# Substitutions in a minibinder against an HTH lysR-type domain-containing protein

The target was an HTH lysR-type domain-containing protein from Gammaproteobacteria.

Target sequence: MKLQQLRYIWEVNRHNLNVSATAQSLFTSQPGISKQIRLLEDELGVEIFARSGKHLTRVTPAGQSIIDLAGQVLRLTDNIKQVAQGA

Starting binder sequence: SRVRALMQAQADFEQGLRARVAAVEPDPARAERLRDELDQIFFDFLEAAEFVASDDEAAIRRLRREALDRFGDWIRRHGDGEMQARLDEIRRL

In silico complex, binder last:
């Protein structure tokens, strides 16, 4: 599990499941985000997003819990970096 | 910011390599595998950048050099002169 994968699911949810808009905001591509989200889902053994074709349609119940936790991990990571900067 | 400019330049460089693969590789399956390898090199750079301060230009420049070395290795195995010229150009930035 990679921190960048947690950032992708967090930001996709914040962009209302618009993967193209998320990719533009994160210095990467839509195929790159889609691949990494699928790899994370495969590793965790659950779908985070429901799909119709290539389109994300909703956040699954398990996905909402995982995204909420991902947001906490990202905030704690930012806090660690801020403490190190202040030193 | 300077860090944001460095991140954008790295993204533009990787996208340029992906476009070149699409332009010159006639086998769609091989083109996909080659682009996946480029995407992985770039993803690893982004992951490493998650662990440095967002305004730490020196750290970002170190990560950028490491990623460009990996792109160089990839270009030696799979690339062409056009890709090498683009690598030489971004190394000077």
């Amino acid at each position: 599990m990679k921190l960048q994968q947690l950032r992708y699911i967090w930001e996709v949810n914040r962009h209302n499941l618009n993967v193209s808009a998320t990719a533009q905001s994160l210095f990467t591509s839509q195929p790159g985000i889609s691949k990494q989200i699928r790899l994370l889902e495969d590793e965790l053994g659950v779908e985070i997003f429901a799909r119709s074709g290539k389109h994300l349609t909703r956040v699954t119940p398990a996905g909402q819990s995982i995204i909420d936790l991902a947001g906490q991990v990202l905030r704690l990571t930012d806090n660690i970096k801020q403490v190190a900067q202040g030193a | 910011s300077r860090v944001r400019a460095l991140m954008q330049a790295q993204a533009d460089f990787e996208q340029g390599l992906r476009a070149r693969v699409a332009a010159v590789e006639p086998d769609p399956a091989r083109a996909e595998r080659l682009r996946d390898e480029l995407d992985q090199i770039f993803f690893d750079f982004l992951e490493a950048a998650e662990f440095v301060a967002s305004d730490d230009e020196a750290a970002i420049r170190r990560l950028r050099r490491e990623a460009l070395d990996r792109f160089g290795d990839w270009i030696r195995r799979h690339g062409d002169g056009e890709m090498q010229a683009r690598l030489d150009e971004i190394r000077r930035l």

All structures and changes in binding were computed predictions, and none was checked by experiment.

(1) The first mutant carried Ala53Asn/Ile90Val. Ala53, in a binder loop, rested against target Gln85, while Ile90 in helix 4 had no lasting contact with the target. The pair was predicted to improve binding and became the current lead. Asn53 only grazed target Lys81, Gln82 and Gln85, Val90 stayed off the interface, and binder Asp55 lost its hydrogen bond to target Gln85. These contacts did not explain the gain.

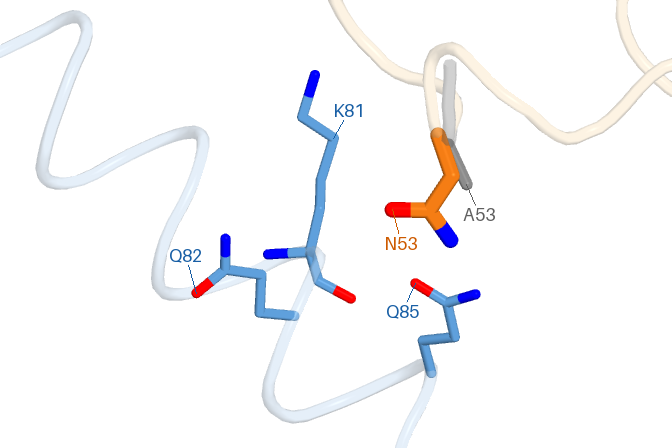
Ala53Asn beside target Lys81, Gln82 and Gln85, with the old side chain in gray, the new one in orange and target residues in blue. These views use one predicted model apiece and draw its polar contacts as dashes; only those that persist from model to model count as bonds in the text.

(2) Phe42Leu replaced a helix 2 ring that lay against target Phe27 and Thr28. This mutant was predicted to bind far better and was carried forward. Leu42 kept only the Thr28 contact, and binder Arg18 now met target Pro31. The smaller, still hydrophobic side chain may have let the binder settle more closely against this target loop.

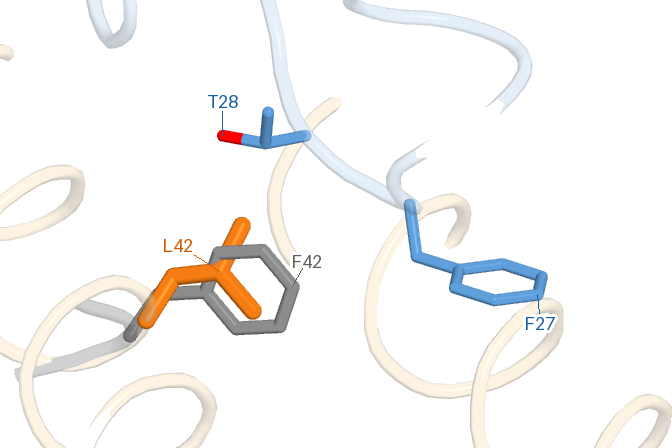
Phe42Leu with target Phe27 and Thr28.

(3) Glu50Asp shortened a helix 2 residue that touched target Leu3, Gln4 and Arg7, formed a salt bridge with Arg7 and hydrogen-bonded through its backbone to target Lys81. The substitution was predicted to weaken binding and was not kept. Asp50 retained all of these except the Gln4 contact, while binder Val52 lost a backbone hydrogen bond to target Lys81. Side-chain reach therefore seemed to matter even with the charge preserved.

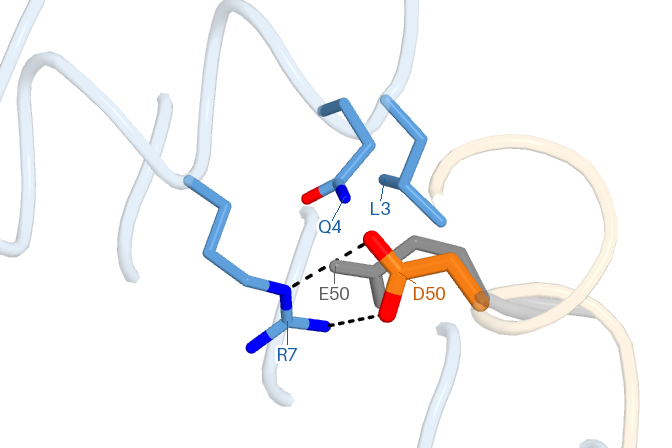
Glu50Asp with target Leu3, Gln4 and Arg7.

(4) Gln40Lys/Glu50Asp combined the same shortening with a change at helix 2 Gln40, which only brushed target Gln36. The mutant was predicted to bind worse than the current lead. Lys40 found no stable partner, and Asp50 kept its salt bridge but hydrogen-bonded to target Gln4 instead of packing against it. Both Asp50 mutants lacked that packing, a plausible common cause, although a contribution from Lys40 could not be excluded.

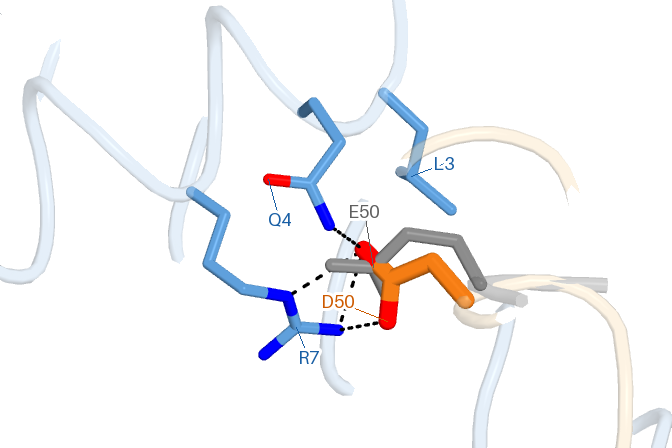
Glu50Asp in the double mutant, with target Leu3, Gln4 and Arg7.

(5) Met7Ile/Ala11Val altered two helix 1 residues that both lay against target Phe27. It was predicted to impair binding severely and was discarded. Val11 still reached Phe27, but Ile7 and binder Arg4 did not. Binder Arg18 and Asp36 also parted from target Pro31 and Lys35, respectively, although binder Asp39 gained a hydrogen bond to target Ser29. The β-branched side chains, bulky near the backbone, may have fitted poorly around the ring and shifted the binder.

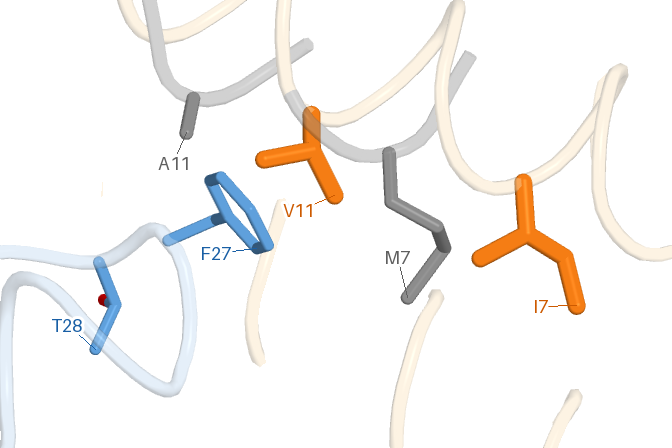
Met7Ile/Ala11Val with target Phe27 and Thr28.

(6) Glu14Tyr/Gln15Asn lay further along helix 1, where Glu14 had no persistent target contact and Gln15 skimmed target Ser29. Predicted to strengthen binding, this mutant became the current lead. Tyr14 lay against target Thr28 and Ser29 and hydrogen-bonded to Ser29, Asn15 bonded to the Thr28 backbone, and binder Asp39 gained a salt bridge with target Lys35. Fuller engagement of the target loop probably helped, though neither substitution was tested alone.

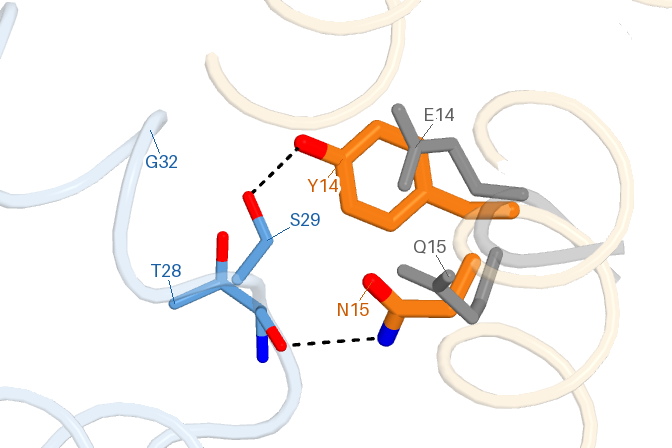
Glu14Tyr/Gln15Asn with target Thr28, Ser29 and Gly32.

(7) Tyr14Asp/Phe43Leu changed the new tyrosine together with helix 2 Phe43, which contacted target Lys2, Gln4, Gln5, Tyr8 and Gln36. The mutant was predicted to bind far worse. Asp14 made no lasting contact, Leu43 no longer reached Gln5 or Tyr8, and the bonds made by binder Asn15 and Asp39 disappeared. Removing both aromatic rings likely left the two target patches less well covered.

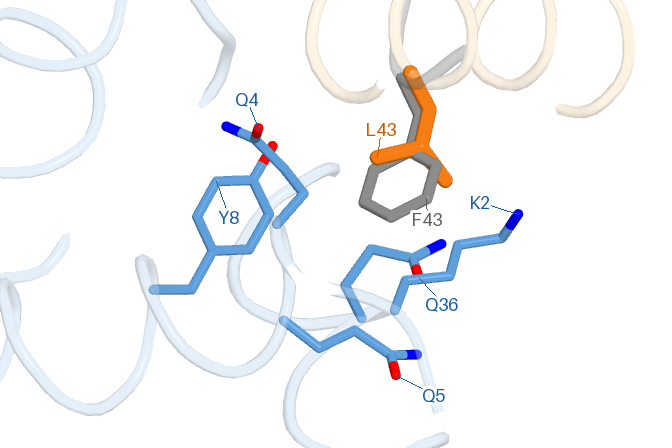
Phe43Leu with target Lys2, Gln4, Gln5, Tyr8 and Gln36.

(8) Glu47Arg/Glu50Lys reversed two charges on helix 2. Glu47 touched target Lys2, Leu3 and Gln4 and hydrogen-bonded to the backbone of the latter two, while Glu50 paired with target Arg7. The reversal was predicted to weaken binding greatly, and the binder could not be placed reliably on the target. Positive side chains would probably be repelled near target Lys2 and Arg7, and arginine cannot accept hydrogen bonds as glutamate does.

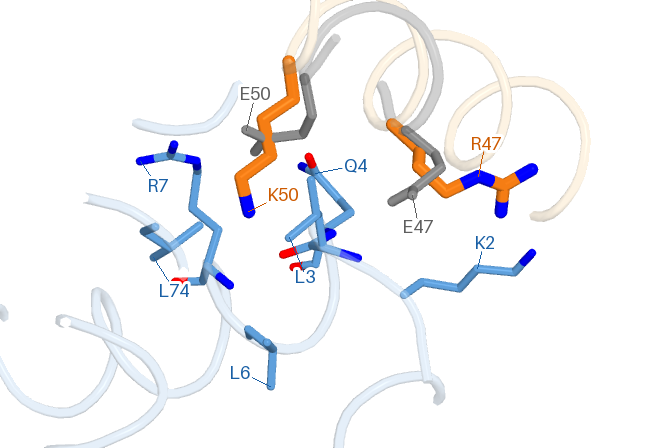
Glu47Arg/Glu50Lys laid onto the current lead's pose, with target Lys2, Leu3, Gln4, Leu6, Arg7 and Leu74.

(9) Glu47Tyr/Val52Thr replaced the glutamate bonded to the target backbone and a loop valine whose own backbone bonded to target Lys81. The pair was predicted to impair binding substantially. Tyr47 touched only target Leu3, without the hydrogen bonds, and Thr52 held no stable contact. Binder Phe51 gained target Lys81, but binder Asp39, Phe43 and Leu46 lost target Lys35, Gln5 and Gln4, respectively. The ring may have been too large to take up the carboxylate's position.

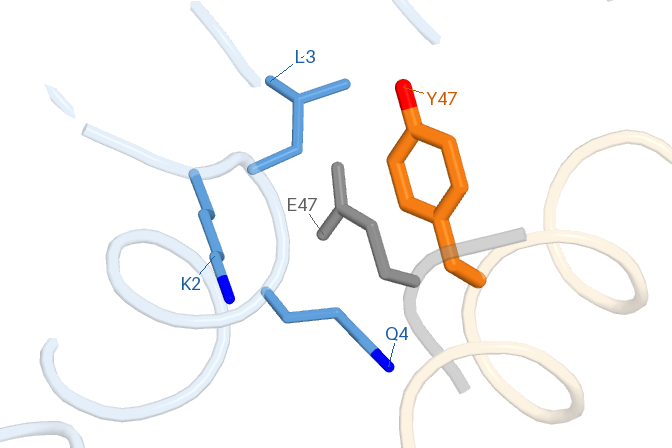
Glu47Tyr with target Lys2, Leu3 and Gln4.

(10) Asp39Tyr/Phe43His changed the helix 2 partner of target Lys35 and the ring lying against the patch around target Gln4 and Tyr8. This mutant was predicted to bind much worse, and no dependable complex emerged. Loss of the salt bridge, added bulk at position 39 or the smaller, more polar ring at position 43 could each have contributed.

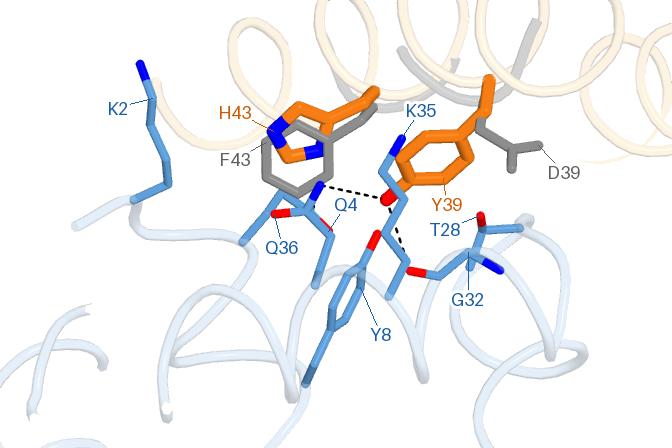
Asp39Tyr/Phe43His with target Lys2, Gln4, Tyr8, Thr28, Gly32, Lys35 and Gln36.

(11) Phe51Trp enlarged a ring at the end of helix 2 that rested on target Leu3. Predicted binding was essentially unchanged, and the current lead kept phenylalanine. Trp51 preserved the Leu3 contact and also reached target Thr77, suggesting that there was room for a larger ring but little to gain from it.

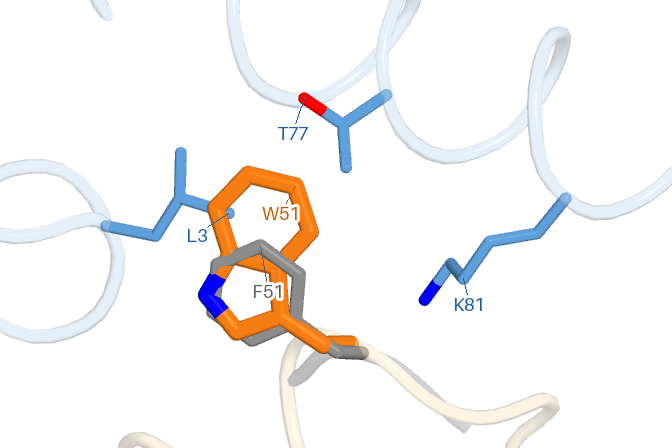
Phe51Trp with target Leu3, Thr77 and Lys81.

(12) Leu46Gln/Glu47Ile altered neighbors on helix 2, of which Leu46 touched target Gln4 and Glu47 bonded to the backbone of target Leu3 and Gln4. It was predicted to weaken binding sharply and left the binder's position uncertain. An isoleucine side chain cannot form those hydrogen bonds, which offered a likely explanation, though making position 46 polar may also have carried a cost.

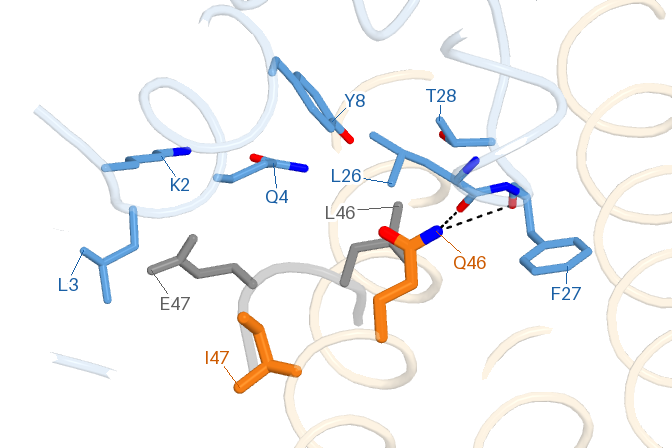
Leu46Gln/Glu47Ile with target Lys2, Leu3, Gln4, Tyr8, Leu26, Phe27 and Thr28.

(13) Tyr14Ala/Phe43Asp exchanged the aromatic residues facing target Thr28 and Ser29 and the patch around target Tyr8. The mutant was predicted to bind far worse. Ala14 fell out of contact, and Asp43 hydrogen-bonded to target Gln4 and Gln36 but lost Lys2, Gln5 and Tyr8. Binder Asn15, Asp39 and Leu46 also lost their interactions. The new polar bonds apparently could not make up for the two missing rings.

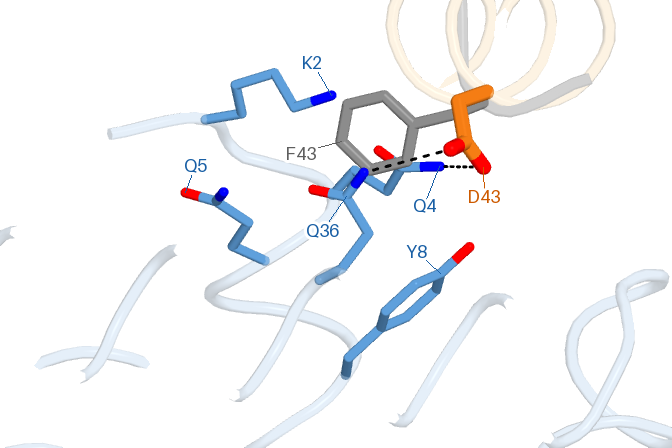
Phe43Asp with target Lys2, Gln4, Gln5, Tyr8 and Gln36.

(14) Glu47Gln put a neutral amide in place of the carboxylate beside target Lys2, Leu3 and Gln4. It was predicted to bind about as well as the current lead and was not adopted. Gln47 no longer packed against Leu3 but kept the hydrogen bonds to the target backbone, and binder Leu46 gained target Thr28. Accepting hydrogen bonds thus appeared more important here than carrying a negative charge.

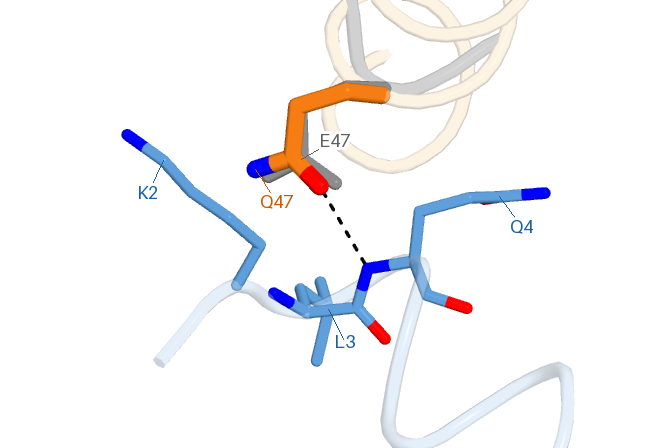
Glu47Gln with target Lys2, Leu3 and Gln4.

(15) Glu47Asp shortened the same backbone-bonded side chain while preserving its charge. Predicted binding stayed about level, so Glu47 remained. Asp47 also gave up packing against target Leu3 yet still bonded to the backbone of Leu3 and Gln4. Unlike position 50, this site seemed to tolerate a shorter residue.

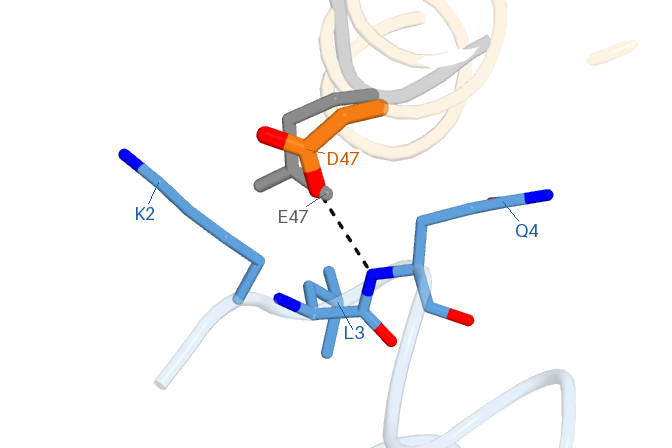
Glu47Asp with target Lys2, Leu3 and Gln4.

(16) Phe43Met/Glu47Lys changed two helix 2 residues whose contacts overlapped at target Lys2 and Gln4. The combination was predicted to impair binding heavily. Met43 touched only target Gln4 and Gln36, and Lys47 merely grazed Gln4. Binder Glu32 replaced Asp39 as the partner of target Lys35, while binder Leu46 and Glu50 lost target Gln4 and Leu3, respectively. Reduced packing at position 43 and the missing acceptor at 47 were both plausible causes.

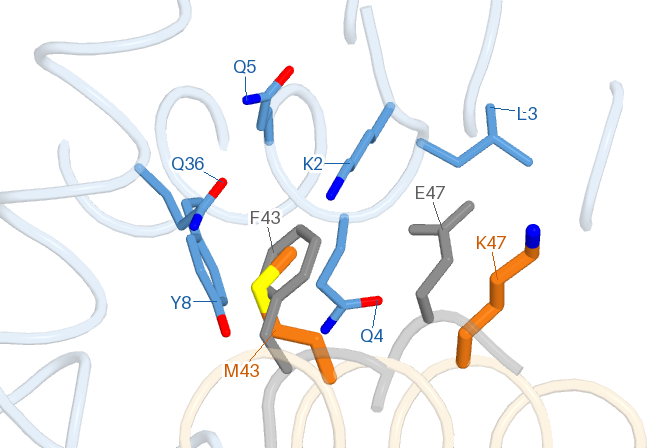
Phe43Met/Glu47Lys with target Lys2, Leu3, Gln4, Gln5, Tyr8 and Gln36.

(17) Asp39Ala replaced the helix 2 carboxylate that paired with target Lys35. On its own, it was predicted to weaken binding greatly, and no trustworthy bound arrangement was obtained. This suggested that the salt bridge was important to the current lead, although earlier designs had been modelled in complex without it, so its loss may not have been the whole explanation.

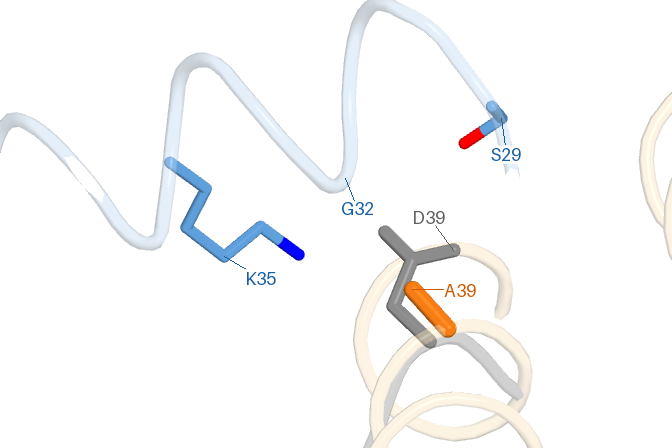
Asp39Ala laid onto the current lead's pose, with target Ser29, Gly32 and Lys35.

The best design was mutant 6, which carried Glu14Tyr/Gln15Asn/Phe42Leu/Ala53Asn/Ile90Val and was predicted to bind far better than the starting binder, with a confidently modelled interface.

Final binder sequence: SRVRALMQAQADFYNGLRARVAAVEPDPARAERLRDELDQILFDFLEAAEFVNSDDEAAIRRLRREALDRFGDWIRRHGDGEMQARLDEVRRL

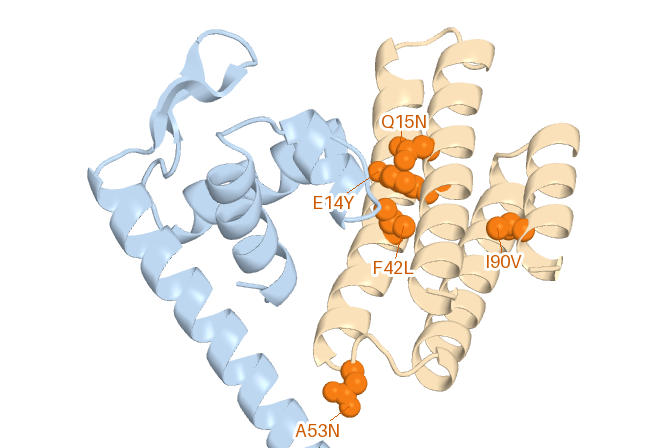
The final complex, with the target in pale blue, the binder in pale orange and side chains that differ from the start as orange spheres.

Overall, the predictions favored an interface carried by binder helices 1 and 2. On helix 2, they favored a hydrogen-bond acceptor at position 47 (Glu, Gln or Asp) for the backbone of target Leu3 and Gln4, a full-length glutamate at 50 for target Arg7 and Gln4, and aspartate at 39 for target Lys35. Hydrophobic residues lay among these: phenylalanine at 43 across the patch around target Tyr8, leucine at 46, and phenylalanine or tryptophan at 51 against target Leu3. Leucine in place of phenylalanine at 42, beside target Thr28, gave the only large predicted gain. On helix 1, the predictions favored Met7 and Ala11 against target Phe27, and the Tyr14 and Asn15 pair for packing and hydrogen bonding at target Thr28 and Ser29.

The predictions disfavored shortening binder Glu50 or replacing Asp39 with alanine. On the evidence of double mutants only, they also disfavored positive or bulky hydrophobic residues at 47, smaller or more polar residues at 43, loss of the ring at 14, and β-branched residues at 7 and 11.